The target was CDP-paratose 2-epimerase from Planctomycetota.

Target sequence: MAVFEASVELACSPETVFEFLVQPENIRLITPSSVMLVFDAAPQQLSLGARMEFRVQAYGVVRSAVHDVTEWDEPRKFVERQVEGPLGSWEHEHFFTPISHGCRVTDRITFVPPGGVLGLLINERKIRESLEDGFGHRHHELEKQFGTPSGAA

Starting minibinder sequence: HMEEFLDLLDQAEALLDRADEIAERYGVLGDPELKEILEEVARVQRKLVRDYRNPASDWEDVKRETERELRRLKRKLERFERRAKAAQ

All structures and binding effects were computed, not measured.

The first variant carried E13Y in the binder's first helix, where Glu13 formed a salt bridge with target Arg63 and hydrogen bonds to the backbone and side chain of target Ser64. Should the binder carry E13Y, its affinity was predicted to fall. Tyr13 could not be placed reliably, but a neutral ring probably could not replace the charge pairing of a carboxylate. The starting design remained the current lead.

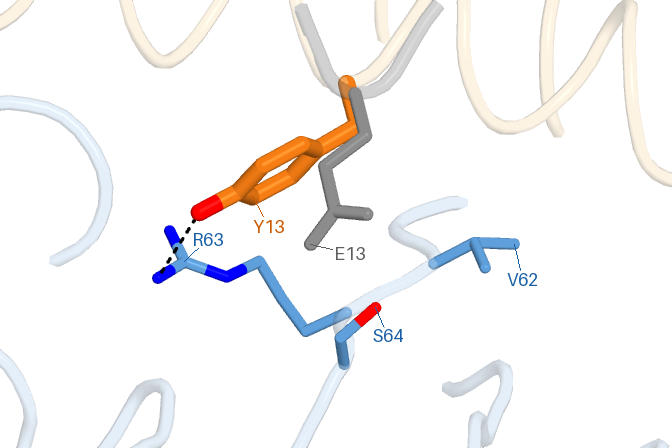
E13Y, with the old side chain in gray, the new one in orange, and target Val62, Arg63 and Ser64 in blue. Here and below, any dashes link polar atoms that lie close in one sampled model; the text goes by what most predictions agree on, which may be fewer bonds.

L29E altered a binder loop leucine that rested against target Gly116, Val117 and Leu120. With L29E present, the binder's hold was expected to stay about the same, and the replacement was not kept. Glu29 touched only Gly116, while binder Leu34 and Lys35 picked up Val117 and Leu120, respectively, which may have compensated.

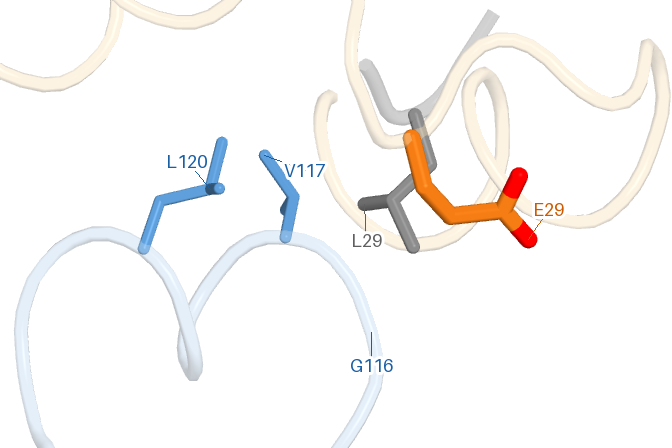
L29E beside target Gly116, Val117 and Leu120.

In the binder's second helix, R53L removed an arginine that lay against target Ser33 and hydrogen-bonded to it. Swapping in R53L left the design binding much like the current lead in the prediction, so it was set aside. Leu53 met target Met36 instead, and binder Leu16 lost its packing against target Val61. The new nonpolar contact may have roughly balanced the losses.

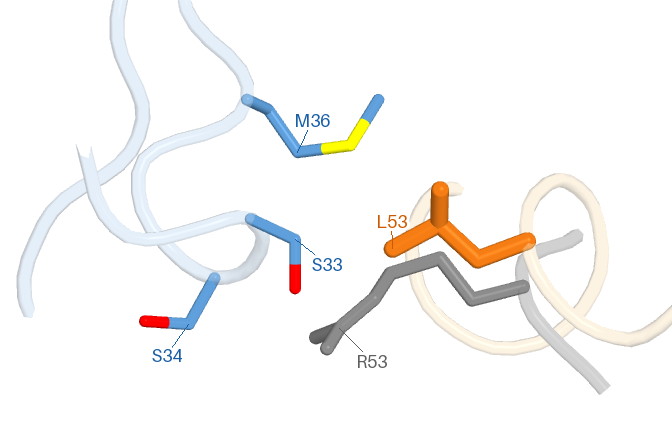
R53L with target Ser33, Ser34 and Met36.

R53Q replaced the same arginine, the partner of target Ser33, with a shorter, neutral side chain. In the case of R53Q, predicted binding improved, and this variant became the current lead. Gln53 hydrogen-bonded to the backbone of Ser33, and binder Glu39 gained contact with target Leu121, although binder Leu16 again drew away from target Val61. An amide may suit this backbone site better than either arginine or leucine.

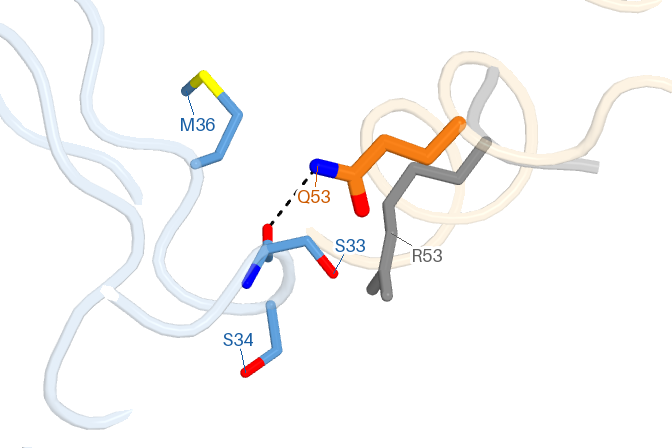
R53Q with target Ser33, Ser34 and Met36.

L38A shortened a second-helix leucine that touched target Val117 and Leu121 in the current lead. The binder's modelled grip was thereby tightened, and L38A was carried forward with R53Q. Ala38 kept the contact with Leu121, while binder Ala19 now reached Val117. Removing bulk possibly let this hydrophobic target helix settle more closely between the binder's helices.

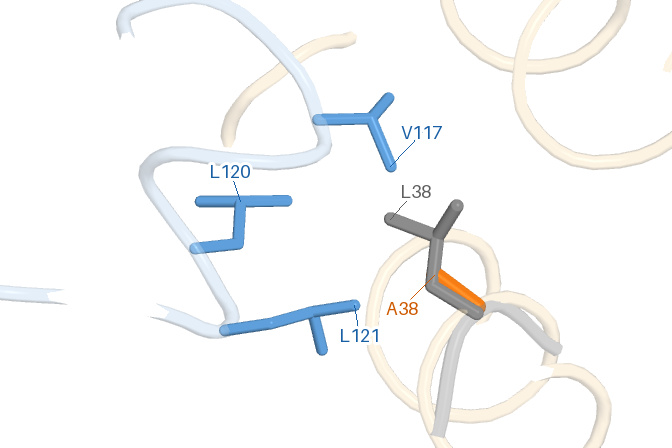
L38A near target Val117, Leu120 and Leu121.

D20M replaced a first-helix aspartate that sat against target Val117 and hydrogen-bonded to its backbone. Should the binder carry D20M, its affinity was expected to fall steeply, and Asp20 stayed. Met20 touched target Val117 and Leu118 but made no hydrogen bond. Added nonpolar contact apparently could not make up for leaving a backbone group without its partner.

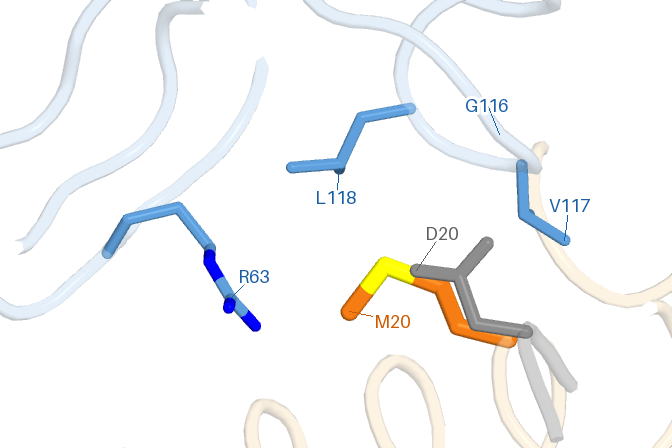
D20M among target Arg63, Gly116, Val117 and Leu118.

The next variant combined L16F and D20E in the first helix. Binder Leu16 only grazed target Val61, Arg63, Val117 and Leu118, while Asp20 held the backbone of Val117. Provided both replacements were present, the binder's hold was predicted to tighten, and both joined the current lead. Phe16 nestled against target Val61, Leu118 and Leu121, and Glu20 preserved the backbone hydrogen bond while also touching target Gly116. The ring plausibly filled a hydrophobic gap between strand and helix, but neither replacement was tested alone, so the gain belonged to the pair.

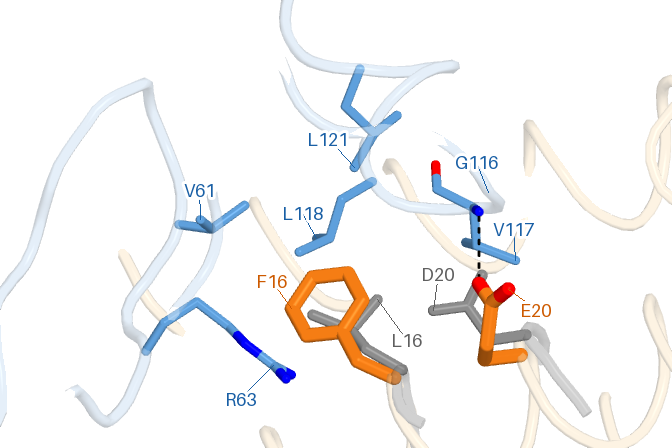
L16F and D20E with target Val61, Arg63, Gly116, Val117, Leu118 and Leu121.

Q45L and V49M were made together in the second helix. Binder Gln45 hydrogen-bonded to the backbone of target Val62, and Val49 lay against target Met36 and Gln57. Swapping in the pair gave a far weaker predicted binder, which was discarded. Leu45 touched target Gly60 and Val62 without the hydrogen bond, while Met49 kept the valine's partners. Binder Leu6 also lost its contacts with target Arg55, and binder Glu13 its packing against target Ser64. The missing bond, the extra bulk or both may have shifted the binder along the target's strands.

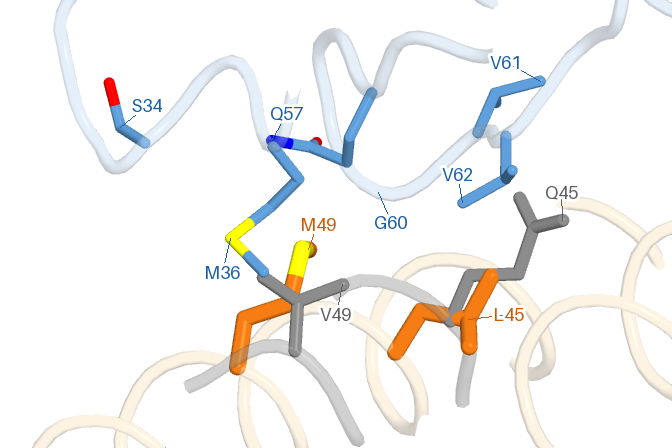
Q45L and V49M with target Ser34, Met36, Gln57, Gly60, Val61 and Val62.

H1N changed the binder's N-terminal histidine, which had no persistent contact with the target. As for computed binding, it was essentially unaffected by H1N, and His1 was retained. Asn1 likewise found no stable partner, consistent with a position outside the interface.

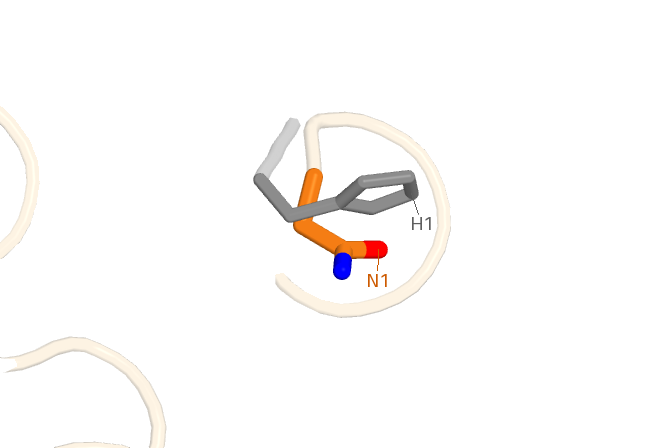
H1N, with no target residue near enough to be drawn.

K35F put an aromatic ring in place of a second-helix lysine that leaned on target Leu120. The binder's predicted grip was thereby greatly loosened, and the current lead stood. Phe35 touched both Leu120 and Leu121 of the target, but binder Ala19 lost target Val117 and binder Ala38 lost Leu121. The ring may have wedged the target helix away, undoing the close fit seen after L38A.

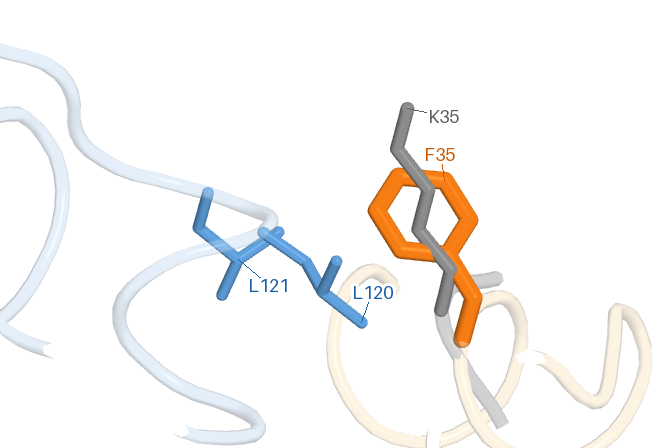
K35F beside target Leu120 and Leu121.

L34Y enlarged the neighbouring binder residue, Leu34, which only brushed target Val117. Should the binder carry L34Y, its affinity was predicted to drop sharply, so the leucine was kept. The position of Tyr34 was too uncertain for its contacts to explain the result, although a large ring may simply have lacked room.

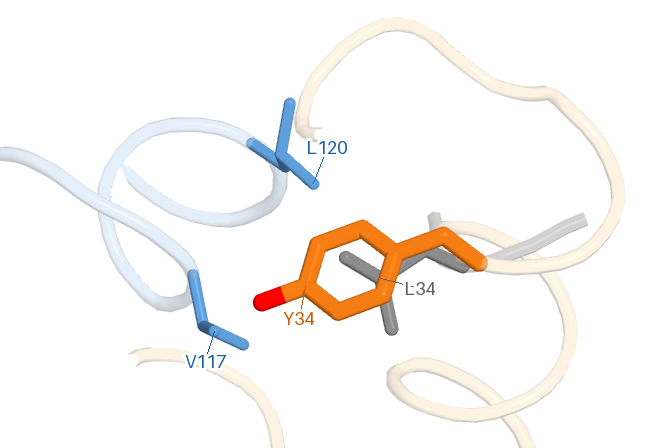
L34Y near target Val117 and Leu120.

D17W and A23I were paired in the first helix, where Asp17 formed a salt bridge with target Arg63 and Ala23 scarcely reached target Val117. With both present, the binder's hold was expected to loosen greatly, and neither was adopted. Neither new side chain had a dependable modelled position. Loss of the charge pair and crowding were both plausible causes, and the two replacements' effects could not be separated.

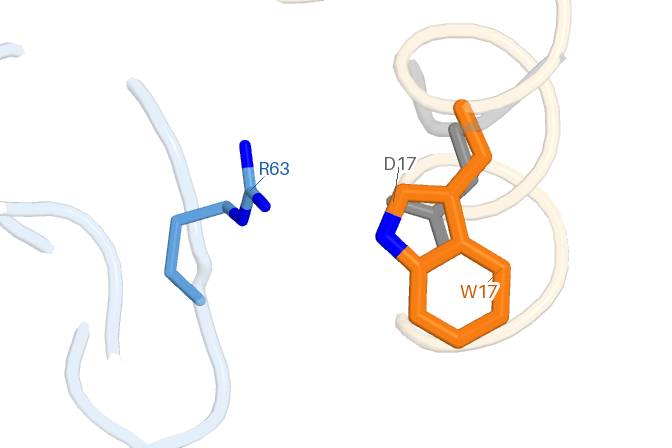
D17W beside target Arg63.

L29N returned to the binder loop leucine that covered target Gly116, Val117 and Leu120. Swapping in L29N produced a weaker binder in the prediction, and Leu29 remained. Like Glu29 earlier, Asn29 touched only Gly116, and binder Leu34 took up Val117. This time, however, binder Phe16 lost target Leu118, and binder Lys35 already touched Leu120. The differing outcomes might therefore reflect less scope for compensation in the newer lead as much as the side chains themselves.

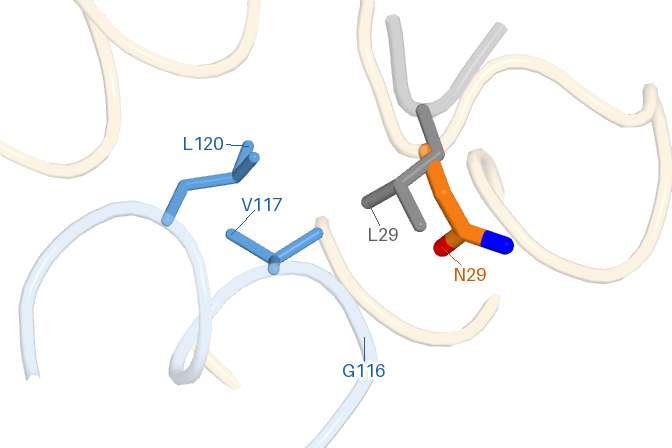
L29N beside target Gly116, Val117 and Leu120.

Another first-helix variant carried A14E and E20A. Binder Ala14 had no lasting target contact, whereas Glu20 touched target Gly116 and Val117 and hydrogen-bonded to the latter's backbone. For this pair, predicted binding suffered, and the current lead was unchanged. Glu14 found no steady partner, and Ala20 retained only packing against Val117. Loss of the hydrogen bond was the likelier cause, in keeping with D20M, although an effect of A14E could not be excluded.

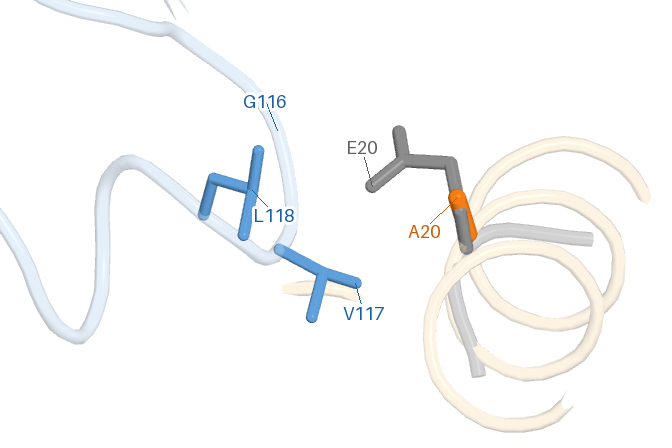
E20A with target Gly116, Val117 and Leu118.

E13P altered the binder at the glutamate that engaged target Arg63 and Ser64. Its modelled grip was thereby loosened severely, and Glu13 was retained. Pro13 touched only target Val62. Binder Leu6 and Arg46 lost their hydrogen bonds to target Arg55 and Gly60, respectively, and binder Phe16 traded target Leu118 for Val117. Like tyrosine, proline removed the carboxylate, and it probably also distorted the first helix, which would account for the wider disruption.

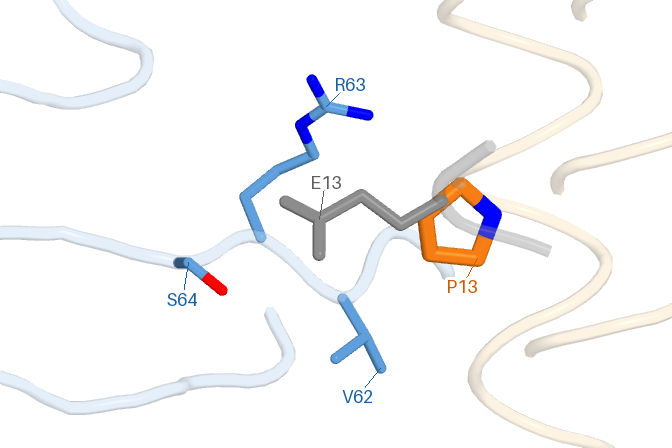
E13P with target Val62, Arg63 and Ser64.

V49Y enlarged the second-helix valine that sat against target Met36 and Gln57. Should the binder carry V49Y, its affinity was predicted to fall, and the replacement was dropped. Tyr49 kept Met36 and hydrogen-bonded to the backbone of target Ser34, but it left Gln57, and binder Glu13 lost its packing against target Ser64. That packing had also vanished in the variant containing V49M, suggesting that bulk here disturbed the fit elsewhere.

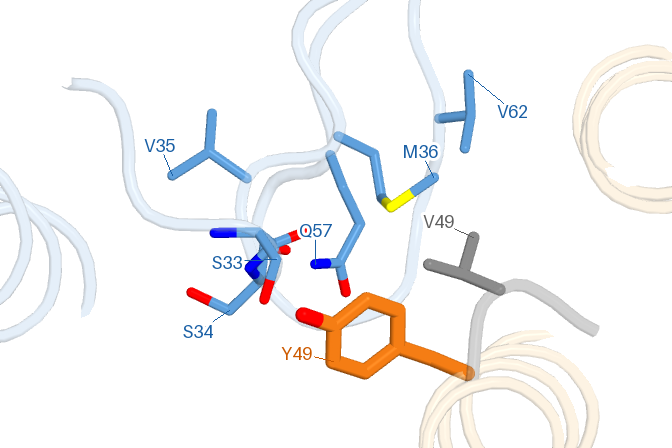
V49Y among target Ser33, Ser34, Val35, Met36, Gln57 and Val62.

The best design overall carried L16F, D20E, L38A and R53Q. It was predicted to bind far better than the starting design, and its interface was modelled with confidence.

Final sequence: HMEEFLDLLDQAEALFDRAEEIAERYGVLGDPELKEIAEEVARVQRKLVRDYQNPASDWEDVKRETERELRRLKRKLERFERRAKAAQ

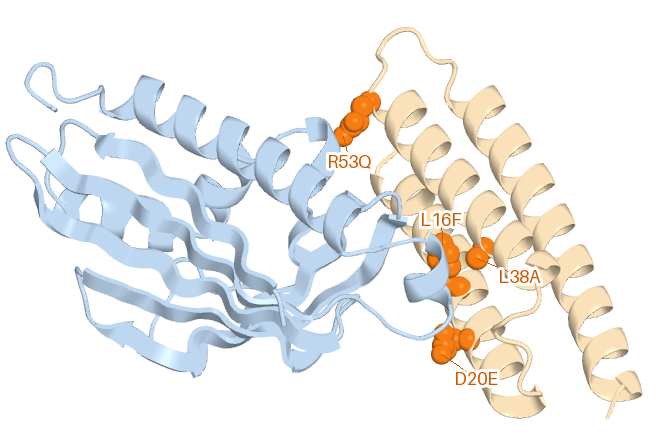
The whole final complex, with the target in pale blue, the binder in pale orange and the side chains that differ from the start as orange spheres.

Along the target's strands, the predictions favored a binder with matched polar groups: acidic side chains at binder positions 13 and 17 for target Arg63, with Glu13 also bonding to target Ser64, and a glutamine at 45 for the backbone of target Val62. Of these, only position 13 was tested alone. Binder Phe5 and Leu9 against target Met36, Leu6 and Asp10 against target Arg55, and Arg46 against target Gly60 completed this face but were never varied. Nearby, the preferred binder residues were a compact valine at 49 and a glutamine at 53 that reached the backbone of target Ser33.

Around the target's hydrophobic helix, from Val117 to Leu121, the predictions favored a phenylalanine at binder position 16 together with a carboxylate at 20 for the Val117 backbone, a small alanine at 38, and retention of Leu29, Leu34 and Lys35. They disfavored aromatic rings at binder positions 13, 34, 35 and 49, proline at 13, and variants that exchanged the polar groups at 17, 20 or 45 for nonpolar side chains.